# Side-chain edits in a minibinder against molybdopterin synthase

The target was the molybdopterin synthase catalytic subunit from Sphingomonadales.

Target sequence: MIRARVGCGPWHPADLDRELAAAGGDAGAQASFVGRVRGDDGVEALELLHYEPLTRPAMQDMVERAARRFGVGALLVYHSLGLHTVGQPLVYVGAAATHRRSAIEAVDYCMDHLKAAAWLWKRELRRGRWRWIEPRVEDHADLARWRGKNAPV

Starting binder sequence: SKREELKKRLIKELTGLPKEEFTEKLKEEIAKALAEELGTGELSPKAQKKYDNFFNHAHSQFPPEMTKDDKEEEIALLVFAIKALVKKLQ

In silico complex, binder last:
């Protein structure tokens, strides 16, 4: 199972862990990451937007590339859309593989792509005001580290 | 970078314009940047239609009355999206 989804409805990371475990079969390693909205620096809320004709193909390409690069047997990405308050789960990435490094690196690779993605947009509410947020320099640098000498990201 | 230079130029040139003129010129400038990245003189009719749909979607995320800050943010969002749009239009 190599699958990426976006959605607006309620969701629980534990349900996705179960889906991943079932899809992973006898895999020796399973790793996952859950990102949640942080309240640092006066952040009150976060809103996630997408444009399906760009976002869906780009997310699917990302997970298929990660699965090929790291040899994972199962990879599941879910990105929540719409309005989120502090503490709500925002993103899930999980991988199941024979070896732990493959699973962990696949999760890390997908998260670096999501944080720097040009096909998913975020805005923050601070002090009653909404502002669109660009990836930071660090996010671009983290993504760039996946470039091998001979391979683009 | 090339995109950062484009963003800075568009902020300087466009954010002082009335909204209708700002919107029209922004749409044109992003279309030019896309065509350049694709190696063409202009977008094909099919690529233009896809771009128009995206532009209308992105533009709808901003209020009808735009401050200078709103205009700067729309420019940033569209310039940021160029990478994904180029891939889609290839």
């Amino acid at each position: 199972m190599i699958r990426a989804r976006v959605g607006c409805g309620p969701w629980h990371p534990a349900d996705l862990d179960r889906e991943l475990a079932a899809a992973g079969g006898d895999a020796g390693a399973q790793a996952s990451f859950v990102g949640r909205v942080r309240g640092d620096d006066g952040v009150e809320a976060l809103e996630l937007l997408h444009y399906e004709p760009l976002t869906r193909p780009a997310m699917q390409d990302m997970v298929e590339r990660a699965a090929r690069r790291f040899g994972v047997g199962a990879l599941l990405v879910y990105h929540s859309l719409g309005l989120h308050t502090v503490g709500q789960p925002l993103v899930y990435v999980g991988a199941a593989a024979t070896h732990r490094r493959s699973a962990i690196e696949a999760v890390d690779y997908c998260m670096d792509h999501l944080k720097a993605a040009a096909w998913l947009w975020k805005r923050e509410l601070r002090r009653g005001r909404w502002r669109w947020i660009e990836p930071r320099v660090e996010d671009h640098a983290d993504l760039a580290r996946w470039r091998g000498k001979n391979a683009p990201v | 970078s090339k995109r950062e230079e484009l963003k800075k130029r568009l902020i300087k040139e466009l954010t002082g314009l009335p909204k209708e003129e700002f919107t029209e010129k922004l749409k044109e400038e992003i279309a030019k940047a896309l065509a350049e990245e694709l190696g063409t003189g202009e977008l094909s009719p099919k690529a233009q239609k896809k771009y128009d749909n995206f532009f209308n979607h992105a533009h709808s995320q901003f209020p009808p009355e735009m401050t200078k800050d709103d205009k700067e943010e729309e420019i940033a969002l569209l310039v940021f999206a160029i990478k994904a749009l180029v891939k889609k239009l290839q």

All structures and outcomes here were computed, and none was confirmed by experiment.

1. The edit A58L, in helix 3 of the binder, ranked better than the starting design. Alanine had made no lasting contact with the target, whereas leucine just reached the target's L49. The longer nonpolar side chain may have filled spare room at the interface, though so light a contact explained little. This design became the reference.

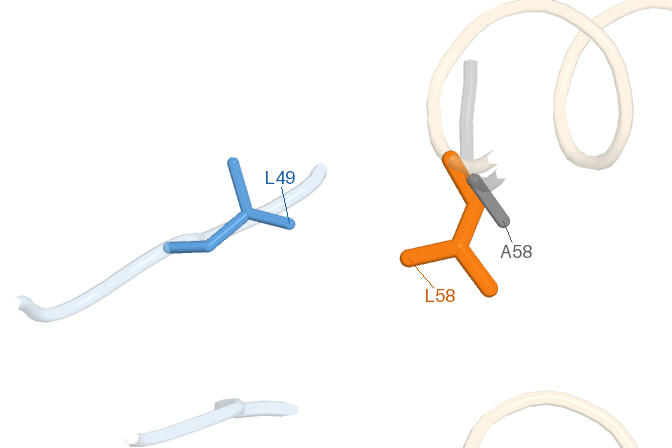
The binder's A58L edit beside target L49, with the old side chain in gray, the new one in orange and the target in blue. Each close-up shows one of several predicted models, with close polar atoms joined by dashes; the text counts only contacts that most of the models share.

2. H57N, at the adjacent position in helix 3, was predicted to destabilize the complex severely. Histidine had hydrogen-bonded to the backbone of target H50 and rested against target Y51. With asparagine, the binder could not be placed reliably. An amide can form hydrogen bonds, but it probably lacked the reach and flat surface of the ring. H57 was retained.

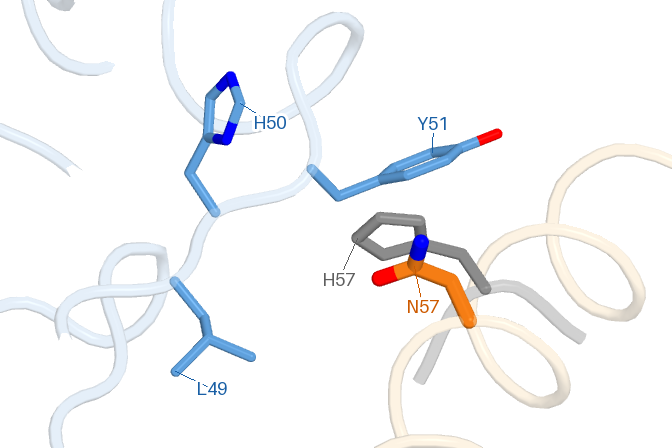
H57N in the binder, shown with target residues L49, H50 and Y51.

3. The calculation strongly disfavored N53I, also in helix 3. Asparagine had only grazed the target's Y51, and the isoleucine design yielded no dependable binding geometry. The contacts did not account for so large a penalty, and the reference kept N53.

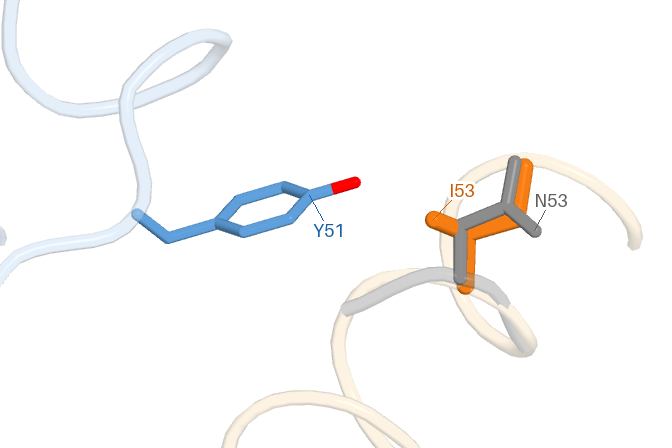
N53I in the binder, next to target Y51.

4. In helix 4, E73Q was predicted to improve binding. Glutamate had lain against target R131 and W132 and formed a salt bridge with the arginine. Glutamine preserved the packing but exchanged the salt bridge for a hydrogen bond to the backbone of W132. Its amide can donate a hydrogen bond, as a carboxylate cannot, and the charge may have been dispensable because the binder's D69 also paired with R131. The edit joined A58L in the reference.

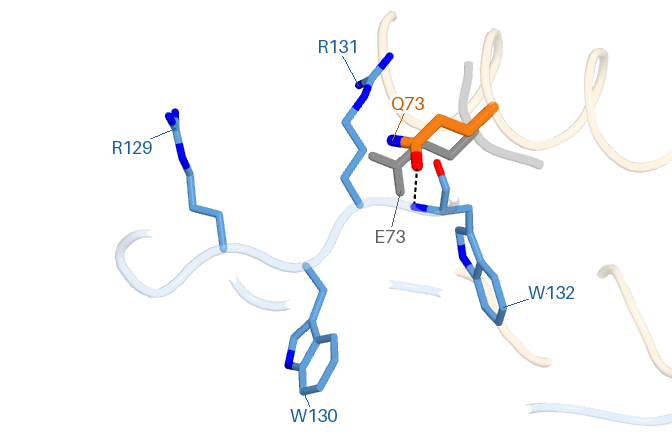
E73Q in the binder, with target residues R129, W130, R131 and W132.

5. A84K, farther along helix 4, ranked far worse than the reference. Lysine touched target A118 and W119, as alanine had, but also brought a positive charge close to target R65. Repulsion, perhaps compounded by the difficulty of housing a long side chain there, was a likely cause. The edit was dropped.

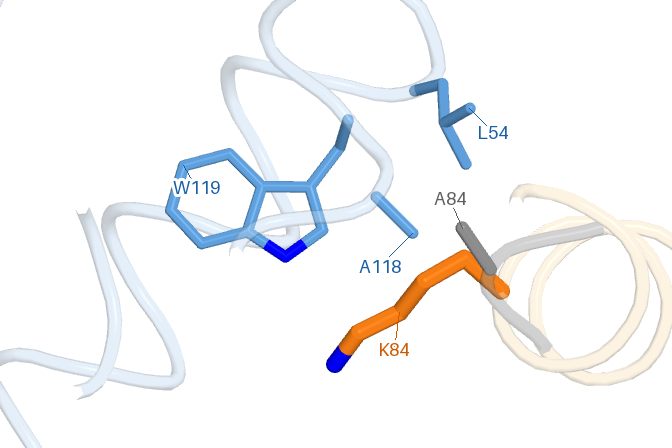
A84K in the binder, among target residues L54, A118 and W119.

6. With H57Y, the ranking was essentially unchanged. Tyrosine reproduced histidine's hydrogen bond to the backbone of target H50 and its contact with target Y51, and it also leaned on H50. One aromatic side chain with a polar group could apparently stand in for another. The added contact brought no evident gain, so histidine stayed.

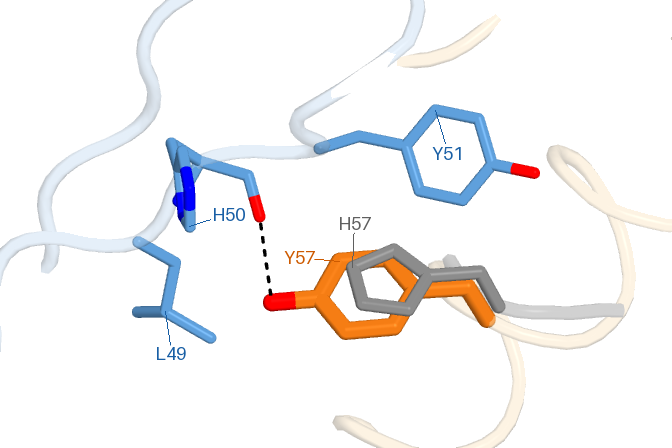
H57Y in the binder, beside target L49, H50 and Y51.

7. Q73L was expected to hurt binding greatly. Glutamine had combined packing against target R131 and W132 with a hydrogen bond to the W132 backbone, while leucine gave no trustworthy model of the complex. Leucine is similar in size but has no polar group, which suggested that this site needed a polar interaction of the kind both glutamate and glutamine had supplied. Q73 remained.

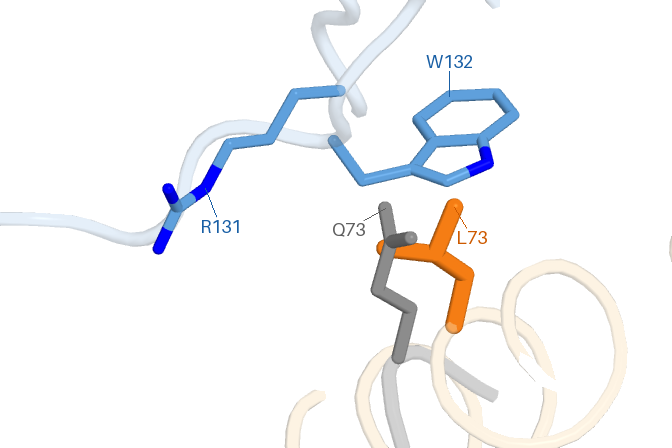
Q73L in the binder, with target R131 and W132.

8. The design carrying A84L was disfavored by the calculation. Leucine kept alanine's contact with target W119, lost the one with A118 and reached target L54 instead. Since an uncharged replacement also carried a cost, though a smaller one than lysine, bulk itself seemed unwelcome at this position. The reference kept alanine.

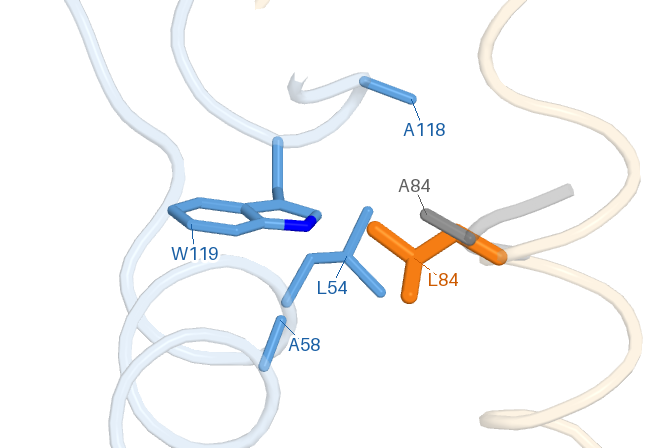
A84L in the binder, with the target's L54, A58, A118 and W119.

9. H57L was predicted to impair binding sharply. Leucine still lay against target Y51, but its side chain could not form histidine's hydrogen bond to the backbone of target H50. Nonpolar contact alone appeared to be a poor substitute for a hydrogen-bonding ring, and the edit was not carried forward.

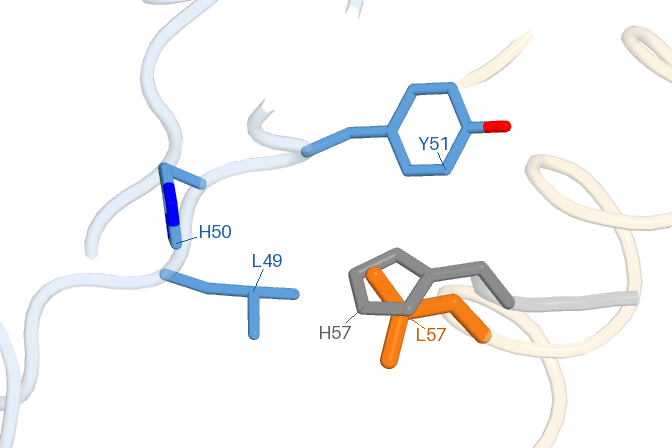
H57L in the binder, near target L49, H50 and Y51.

10. A76G, in helix 4, ranked about level with the reference. Alanine's methyl group had rested on target E134, and glycine left only a glancing contact. That packing seemed to contribute little, and the usual cost of glycine in a helix did not show in the result. A76 was left in place.

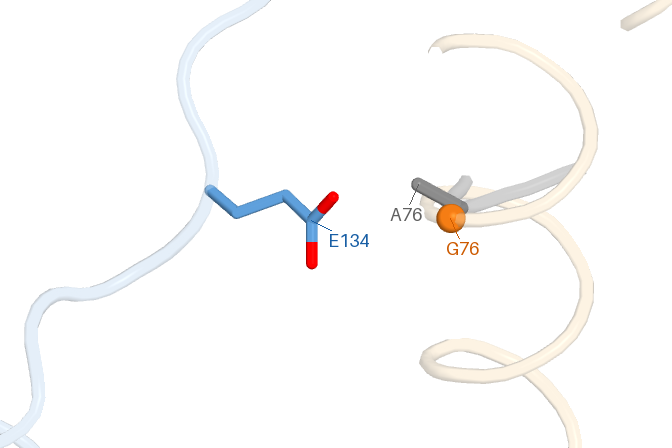
A76G in the binder, beside target E134.

11. The helix 4 edit D69Y was predicted to destabilize the complex substantially. Aspartate had formed a salt bridge with target R131, whereas tyrosine hydrogen-bonded to that arginine and lay against it. Elsewhere, the binder's K88 lost its contact with target P53. With position 73 already neutral, the edit removed the remaining salt bridge to R131, and a neutral ring probably could not make up for it. D69 was kept.

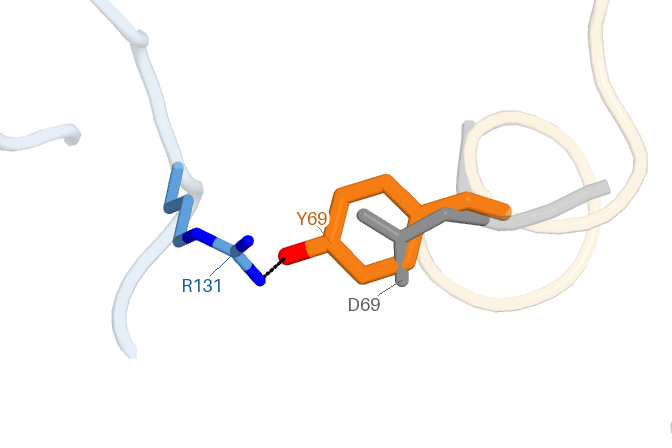
D69Y in the binder, shown with target R131.

12. The calculation neither favored nor disfavored A84P. Proline held the contact with target A118 and gave up the one with W119. Although proline often disturbs a helix, it fared better here than leucine or lysine, consistent with a preference for compact side chains. The reference did not change.

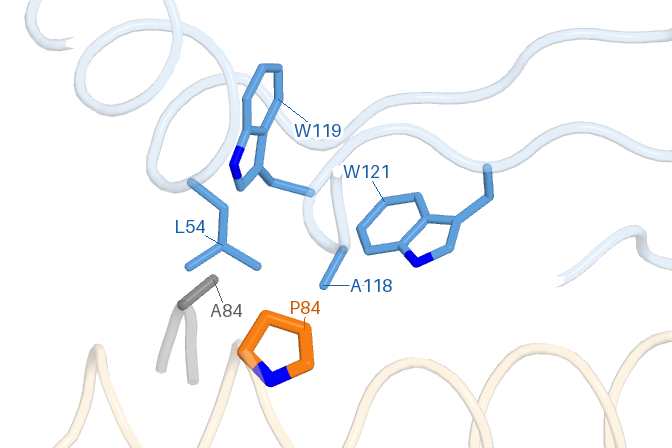
A84P in the binder, with target residues L54, A118, W119 and W121.

13. F80R and K88F, made together in helix 4, were predicted to stabilize the complex. Phenylalanine at position 80 had touched target A117, A118, P135 and H140. Arginine lay along A118, E134 and P135, hydrogen-bonded to the backbone of A117 and formed a salt bridge with E134, a combination allowed by its long stem and charged tip. At position 88, phenylalanine gave up lysine's hydrogen bond to the backbone of target P53, kept the packing against P53 and L54, and added target Y51. Each exchange plausibly suited its surroundings, but neither was tested alone, so the gain could not be assigned to either. Both entered the reference.

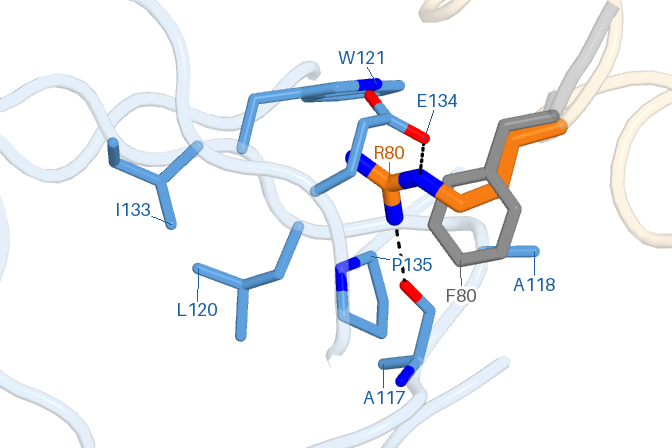
F80R in the binder, with target residues including A117, A118, E134 and P135.

14. H57Y, applied to the updated reference, was expected neither to help nor to hurt. Tyrosine again preserved the hydrogen bond to the backbone of target H50, and this time it spread across target L49, H50 and Y51, where histidine had packed against Y51 alone. Broader contact seemed to add little once a ring and a hydrogen bond were present. H57 stayed.

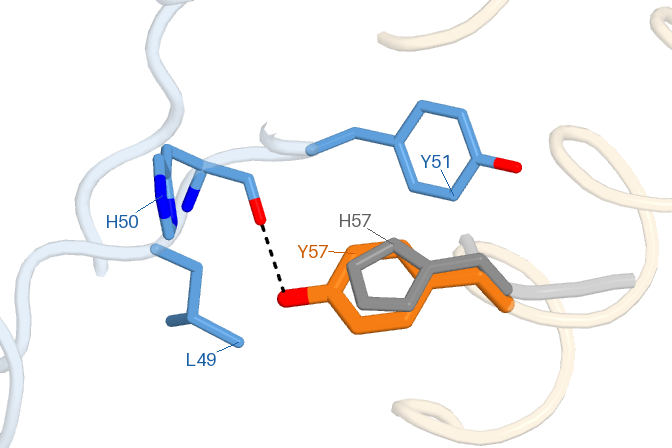
H57Y in the binder, alongside target L49, H50 and Y51.

15. A81V, in helix 4, was favored by the calculation. Alanine had brushed target A118 and W121, and valine made similarly faint contact with target L54 and A118. Elsewhere, the binder's Q61 gained a hydrogen bond to target W121, while its A76 lost the packing against target E134. The benefit may therefore have come from a small shift in how the binder sat, more than from valine's own contacts. This design became the reference.

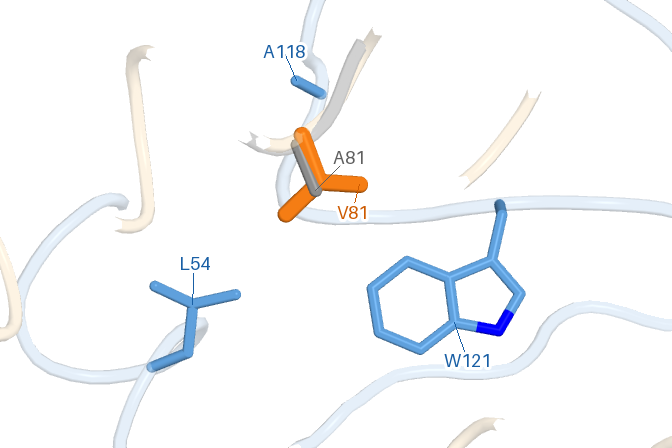
A81V in the binder, among target L54, A118 and W121.

16. The design with H57F ranked worse than the reference. Phenylalanine covered target L49, H50 and Y51, as tyrosine had, but lacked the hydrogen bond to the H50 backbone. The binder's Q61 also lost its hydrogen bond to target W121, and its F88 lost contact with Y51. Since phenylalanine is tyrosine without the hydroxyl, the result pointed to the value of the backbone hydrogen bond, while the milder penalty than with leucine suggested that the ring counted too. The edit was discarded.

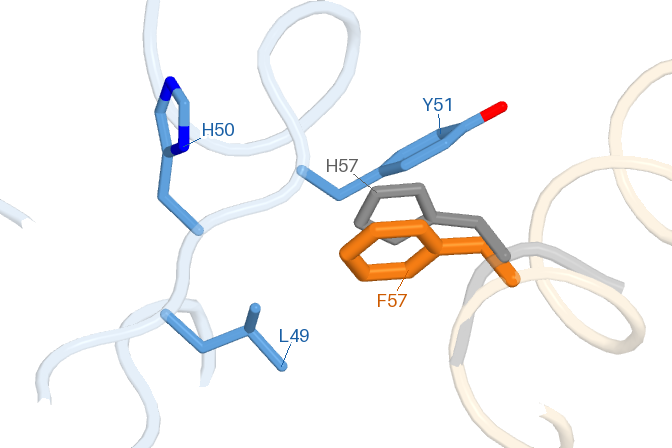
H57F in the binder, with target L49, H50 and Y51.

The best design overall was design 15, which carried A58L, E73Q, F80R, A81V and K88F. It ranked far better than the start, and its interface was predicted with confidence.

Final binder sequence: SKREELKKRLIKELTGLPKEEFTEKLKEEIAKALAEELGTGELSPKAQKKYDNFFNHLHSQFPPEMTKDDKEQEIALLVRVIKALVKFLQ

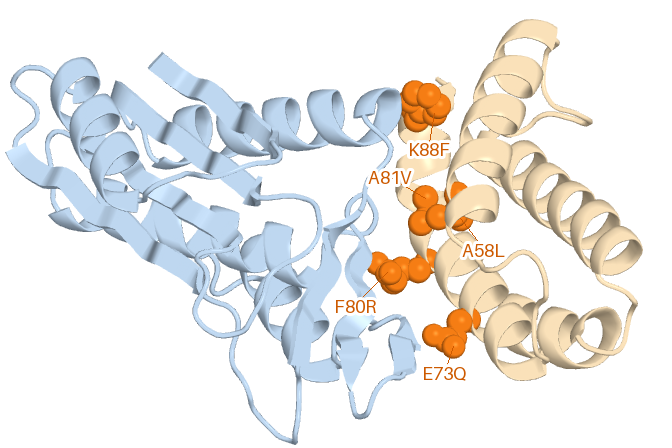
The whole final complex, with the target in pale blue, the binder in pale orange and the side chains that differ from the start as orange spheres.

The predictions favored a binder whose helices 3 and 4 covered the target's aromatic and aliphatic side chains with nonpolar residues. In the final model, the binder's F54, L58 and L77 met target W121, its L77 and the loop residue F62 met target W132, and its F54 and F88 met target Y51 and L54. Modest enlargements, to leucine at binder position 58 and valine at 81, were favored where alanine had made little or no contact.

Around this packing, the calculation favored polar groups matched to the target's backbone and charges. Binder position 57 did best with a hydrogen-bonding ring, histidine or tyrosine, at the backbone of target H50. Position 73 did best with glutamine at the backbone of target W132, and position 69 with aspartate opposite target R131. Arginine at 80, which engaged target A117 and E134, was favored in combination with phenylalanine at 88. The binder's Q61 hydrogen-bonded to target W121 and its K87 paired with target D61, although neither position was varied.

The predictions argued against removing the ring or the hydrogen bond at binder position 57, and against leucine at 73, tyrosine at 69 and isoleucine at 53. At position 84 they favored a compact residue, alanine or proline, over a bulky one, and especially over one that carried a positive charge toward the target's R65.